A nanobody against a bacterial GIY-YIG domain-containing protein

The starting design is a nanobody that sits across the strands of a bacterial GIY-YIG domain-containing protein, with CDR2 reaching one neighboring helix and CDR3 another. All structures and changes in binding described here are computer predictions, with nothing measured at the bench.

Target: MTYFVYILLCSDNTYYTGCTNNLDRRLKEHNNSKKGAHYTKIRRPVKLVYKKEFKILKNARRREKEIKNWTRERKKALLKEFE

Starting binder: EVQLVESGGGVVQPGGSLRLSCAASGFTIRNDAMYWYRQAAGIERELIASILPGDWTDYVKSVKGRFTISRDNSENTMYLQMNSLRAEDTGLYYCAKNKDNVVVLFSSGNPKYLYWGQGTLVTVSS

Predicted structure:
Amino acid sequence: MTYFVYILLCSDNTYYTGCTNNLDRRLKEHNNSKKGAHYTKIRRPVKLVYKKEFKILKNARRREKEIKNWTRERKKALLKEFE
Amino acid sequence: EVQLVESGGGVVQPGGSLRLSCAASGFTIRNDAMYWYRQAAGIERELIASILPGDWTDYVKSVKGRFTISRDNSENTMYLQMNSLRAEDTGLYYCAKNKDNVVVLFSSGNPKYLYWGQGTLVTVSS
């Protein structure tokens, strides 16, 4: 099973970090569904700006936690690295 | 192995329509960002449209309202529907995707982080 750690850019220019095994479905939930996270539901629309695949859930959760602890500037630096 | 194969290019009159296809293999497009680029003679490739997981789409101003990017996840194929074609739309059209574990961005994208198809030629002339 493949797991994704991802970052969303919200309408207020803040970031949201999450983890899922179905990125397409989760993004639709964030933008269109009651199943979306509270943070992103009140900041719609949100757009994917980063993803990383993992084979093992534990590794995905570790990466998710790492990114959640980053400052906004560290997240921006990551995104610029791949521009 | 990642492969992208474009098709559907051809010669069309101004105001006409074409639908381009990008058949993907070696990965599942459902969870990836996919892009259309075009290259006119003497100009660098330009990003014209993107589709992201969750069906978020973006377009450059010159094609917005005329072109529609879409995908069929069951066929692992991306499309570009091009309507109201103009002479300036003439060029070689490429589909592209980010290499593994790369940031999904609409901007110009760094070519070294992309897989490319071979391109399909679109000619708009009377």

Numbering runs sequentially along each chain, without an antibody scheme. In the binder's CDR1, R30 lies against target D24, N31 rests on target F4, and D32 forms a salt bridge with target K51. CDR2 spans from the helix bearing target L23, D24 and K28 to the stretch from P45 to L48, while framework R71 also pairs with target D24. CDR3 follows the target from V49 to E53 and reaches F82 and E83 at its C-terminus. This design is the initial running best.

Step 1, W56E in CDR2, makes the modelled interaction weaker. The tryptophan covers target P45, V46 and K47, whereas the glutamate only grazes the target's N31. Binder L105 picks up target V49, but that apparently cannot make up for losing a broad ring over this patch.

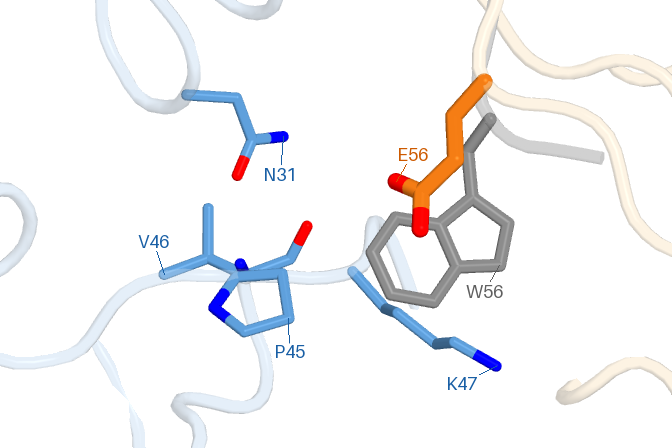
W56E near target N31, P45, V46 and K47, with the old side chain gray, the new one orange and target residues blue. Here and below, any dashes link polar atoms that lie close in one sampled model; the text counts only contacts that most of the models share.

Step 2 is D55Y in CDR2, and it is computed to be unfavorable. The aspartate sits near the like charge of target D24 but forms a salt bridge with target K28. Tyrosine simply leans on K28, which suggests that the charge pair is worth more than relief from the repulsion.

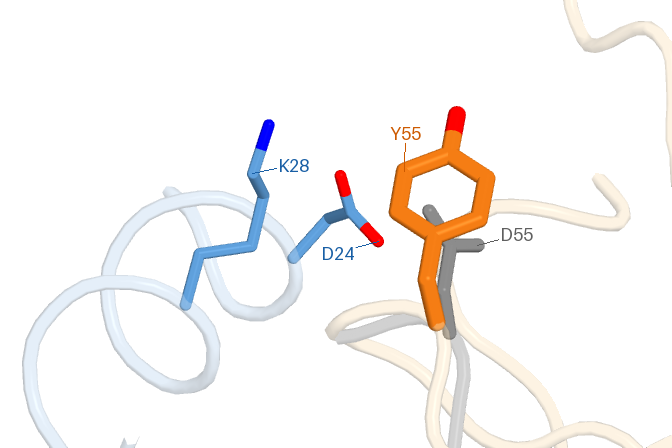
D55Y with target D24 and K28.

In step 3, R30K/D55T edits CDR1 and CDR2 together and is predicted to be harmful. The new lysine hardly reaches target D24, and the threonine only brushes target D24 and K28, giving up the salt bridge. Binder D58 also loses its bridge to target K47, although CDR3 gains contact with target V49 and F82. The two edits' effects cannot be separated.

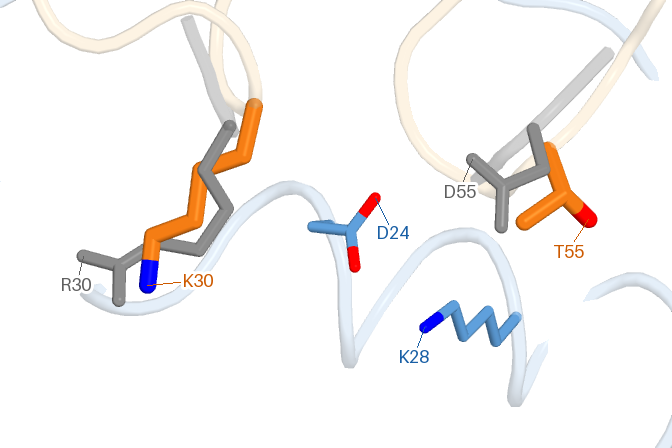
R30K/D55T beside target D24 and K28.

With G54Y in CDR2, step 4, the modelled interaction gets much weaker. The glycine backbone hydrogen-bonds to target D24, and the variant cannot be placed reliably on the target. Probably this turn has no room for a ring, or needs a backbone shape that glycine adopts more easily.

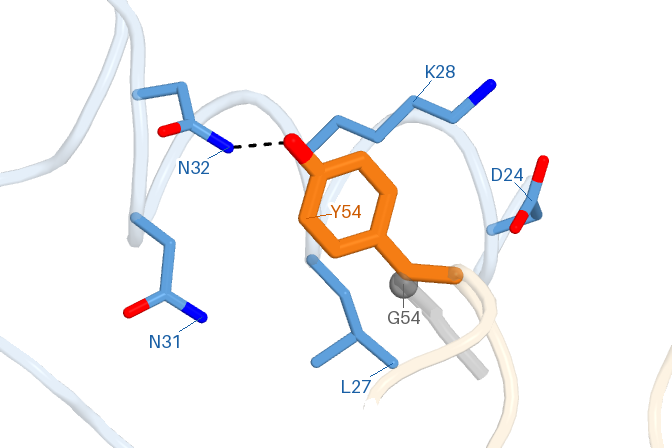
G54Y among target D24, L27, K28, N31 and N32.

Step 5, V103I in CDR3, is predicted to be harmless, with no clear gain. Valine rests on target V49 and Y50; isoleucine lies against target L48 and V49 and makes a main-chain hydrogen bond with V49. Neighboring binder residues gain contact with target L79 and F82, while binder D58 loses target K47. These changes may cancel, and the running best keeps its valine.

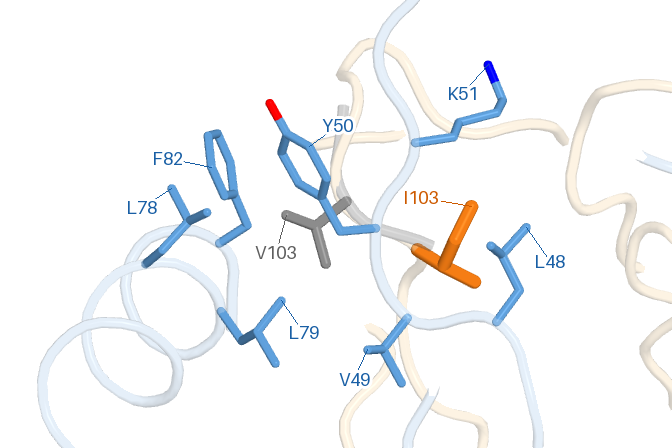
V103I with target L48 through K51, L78, L79 and F82.

Y113T in CDR3, step 6, is computed to be unfavorable. The tyrosine lies against target F82, which the short threonine scarcely reaches. Other CDR3 residues add contacts with target K51, L79 and F82, yet they do not seem to replace the meeting of two aromatic side chains.

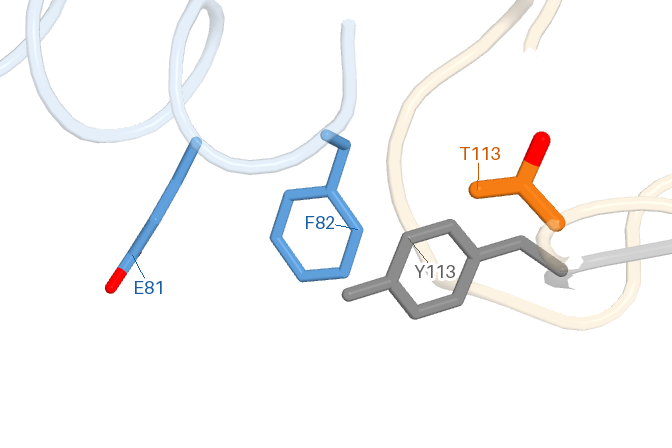
Y113T next to target E81 and F82.

Step 7 brings V104W/L105F into CDR3, and the pair is predicted to be very harmful. Both original residues only skim target V49, with binder L105 also just reaching target E83. The variant has no dependable placement, so there are no new contacts to read. Added bulk may disturb the loop, but either edit could be responsible.

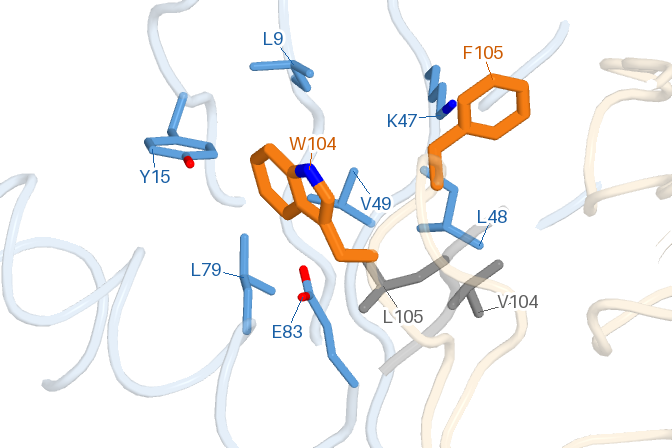
V104W/L105F laid onto the earlier design's pose, near target L9, Y15, K47 through V49, L79 and E83.

In step 8, D32Q in CDR1 weakens the modelled interaction. Aspartate lies against target K51 and pairs with its charge. Glutamine hydrogen-bonds to target K51 and E53 instead, and binder D100 gains a backbone hydrogen bond to K51 while coming close to the like-charged E53. A neutral amide appears to be a poor substitute for the salt bridge.

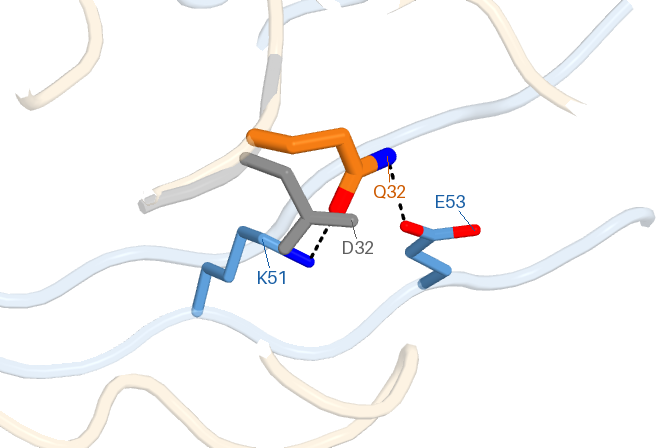
D32Q with target K51 and E53.

Step 9, W56F in CDR2, is computed to be unfavorable. Phenylalanine keeps the contact with target K47 but loses the tryptophan's reach to target P45 and V46. Being aromatic is evidently not sufficient, and how far the side chain extends over the patch may matter.

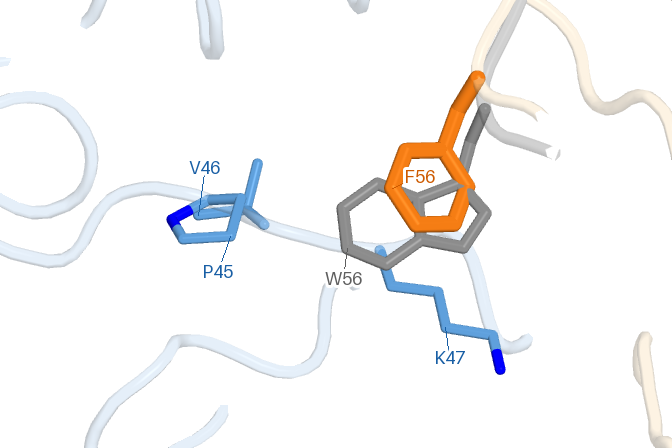
W56F against target P45, V46 and K47.

Step 10 is R30S in CDR1, and the modelled interaction gets stronger. Serine touches target D24 as arginine did, and binder L105 gains contact with target V49. The local contacts do not really explain the gain, though the arginine had no salt bridge to lose, since binder R71 supplies the one to D24. R30S is carried forward as the running best.

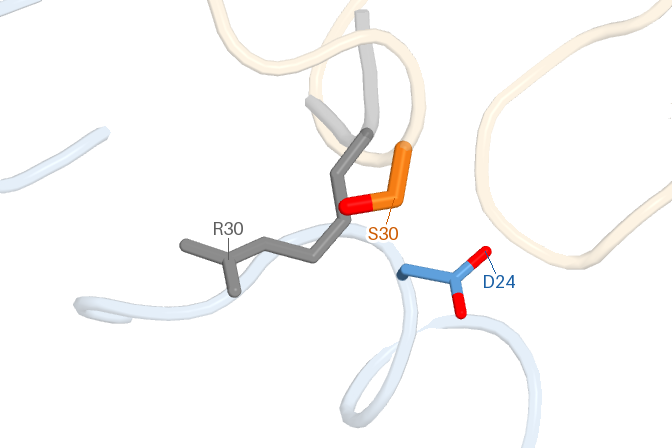
R30S beside target D24.

N101K in CDR3, step 11, is predicted to be very harmful. In the running best, the asparagine rests on target K52 and hydrogen-bonds to it. Lysine leaves that site for target F82. A longer, positive side chain is plausibly unwelcome beside the target's K51 and K52.

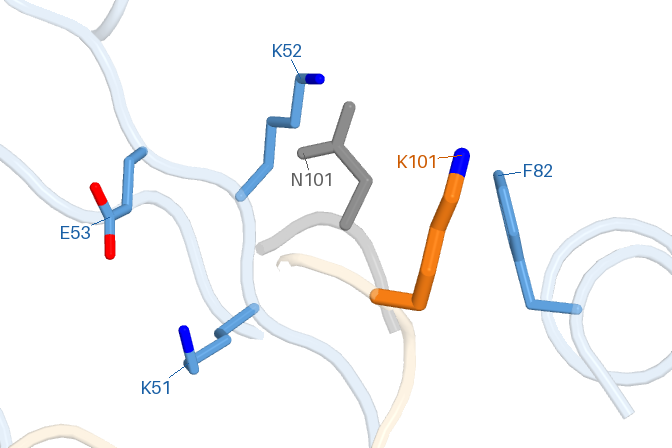
N101K with target K51, K52, E53 and F82.

Step 12, L105I in CDR3, leaves the modelled interaction about the same. Leucine now contacts target V49 and E83, whereas isoleucine only grazes target K47. Binder N110 also loses target E83, and binder D32 comes near the negative charge of target E53. Since all this costs so little, the leucine's contacts look peripheral. The edit is not kept.

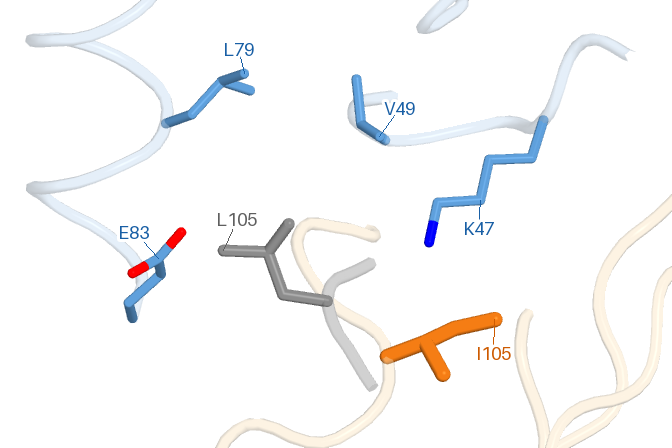
L105I near target K47, V49, L79 and E83.

In step 13, V103W in CDR3 is computed to be unfavorable. Valine sits on the strand at target V49 and Y50, but tryptophan lies against target F82 instead. Elsewhere binder L52 meets target K47, and binder D32 approaches target E53. The ring is probably too large for the place along the strand that valine and isoleucine can both occupy.

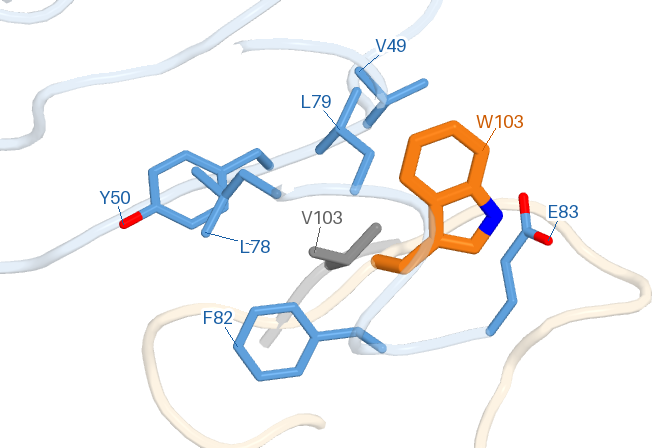
V103W among target V49, Y50, L78, L79, F82 and E83.

Step 14, P53Y in CDR2, makes the modelled interaction far weaker. Proline nestles against target L23 and L48, and with tyrosine the binder finds no well-defined position. I would infer that a compact nonpolar residue suits the space by these leucines, and proline may also help hold the turn in shape.

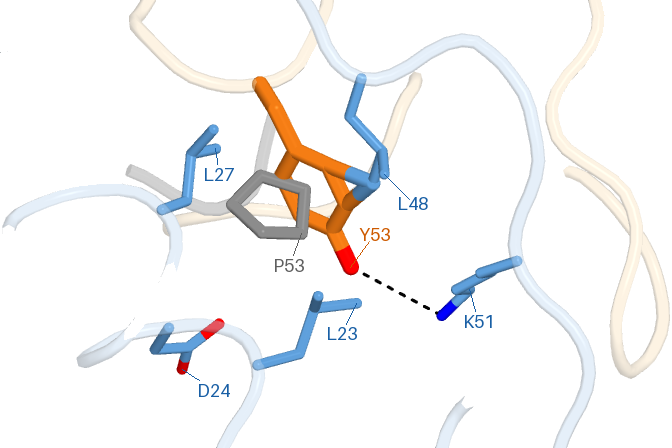
P53Y with target L23, D24, L27, L48 and K51.

D100G in CDR3, step 15, is predicted to be helpful. The aspartate sits near the like charge of target E53; glycine removes that charge and makes only a glancing contact with target K51. Binder N101 now settles on target Y50 and K51 and forms a main-chain hydrogen bond with K51, while binder D58 and L105 let go of target K47 and V49, respectively. Less repulsion and a more flexible backbone may both let the loop fit the strand. The running best becomes R30S/D100G.

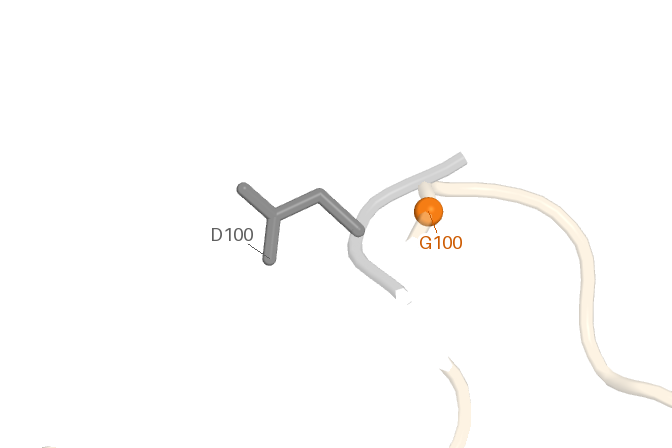
D100G with the old binder laid onto the new pose and no target residue close enough to be drawn.

Step 16 makes the CDR1 edit D32Q on this background, where it is computed to be strongly unfavorable. As in step 8, the salt bridge to target K51 gives way to hydrogen bonds with target K51 and E53. This time the binder also shifts, and its S30 loses target D24. The charge pair seems to help set the position of the whole nanobody.

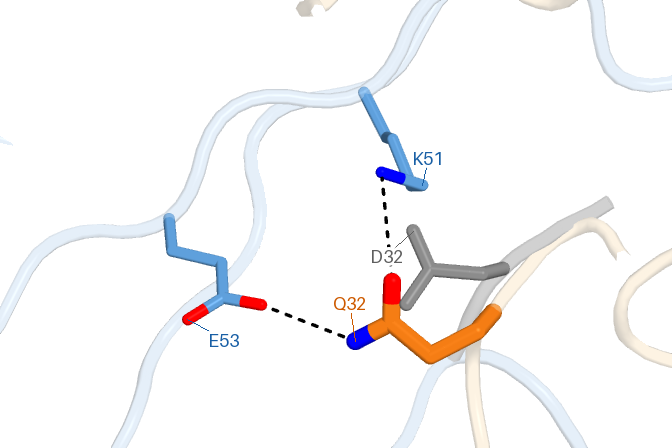
D32Q beside target K51 and E53.

In step 17, W56Y/V103I edits CDR2 and CDR3, and the modelled interaction gets stronger. Tyrosine gives up target V46 but keeps target K47 and also P45, which phenylalanine had lost. Isoleucine retains what valine has on this background: contact with target L48 and V49 and a main-chain hydrogen bond to V49. The contacts offer no clear reason for the gain. V103I was neutral on an earlier background and W56Y is untested alone, so neither can take the credit. Both enter the running best.

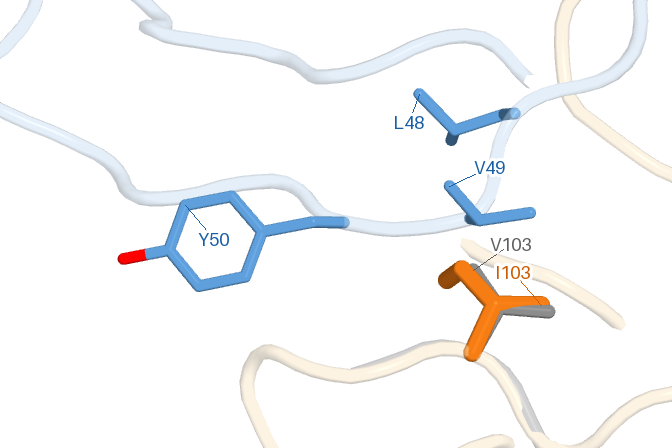
V103I with target L48, V49 and Y50.

Step 18, N110V in CDR3, is predicted to be harmful. Asparagine lies against target E83 and hydrogen-bonds to its backbone, while valine makes no lasting contact with the target. The likely cost is the loss of the amide, whose bond a nonpolar side chain cannot reproduce, and the asparagine stays.

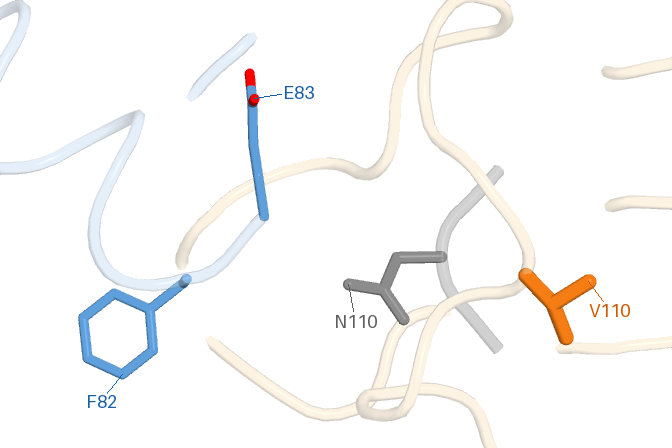
N110V next to target F82 and E83.

The best design overall is R30S/W56Y/D100G/V103I. Its predicted interaction is much stronger than that of the start, and its interface is modelled with confidence.

Final binder: EVQLVESGGGVVQPGGSLRLSCAASGFTISNDAMYWYRQAAGIERELIASILPGDYTDYVKSVKGRFTISRDNSENTMYLQMNSLRAEDTGLYYCAKNKGNVIVLFSSGNPKYLYWGQGTLVTVSS

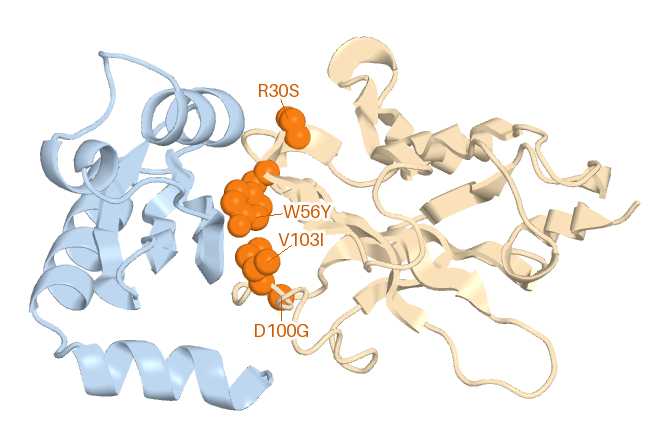
The whole final complex, with the target pale blue, the binder pale orange and side chains that differ from the start as orange spheres.

The predictions favor a binder that answers this target's lysines with acids: D32 for target K51 and D55 for target K28. Framework R71 pairs with target D24 in both the starting and final designs, though it is never edited, while the bridge from binder D58 to target K47 appears dispensable. In CDR2 they favor a compact turn, with P53 against target L23 and L48 and G54 at target D24, followed by a ring at 56 that reaches both target P45 and K47. Tryptophan does this, as does tyrosine in the company of I103. At binder position 30, a small serine is preferred to arginine.

In CDR3, the predictions favor a close fit along the target strand: glycine rather than an acid at 100, near target E53, asparagine at 101 beside target K51 and K52, and a modest branched side chain at 103 against target L48 and V49. At the target's C-terminus they prefer an amide at binder position 110 for E83 and an aromatic ring at 113 for F82. They argue against neutralizing binder D32 or D55, putting an acid at 56 or a lysine at 101, and adding bulky rings at 53, 54, 103, or 104 and 105 together.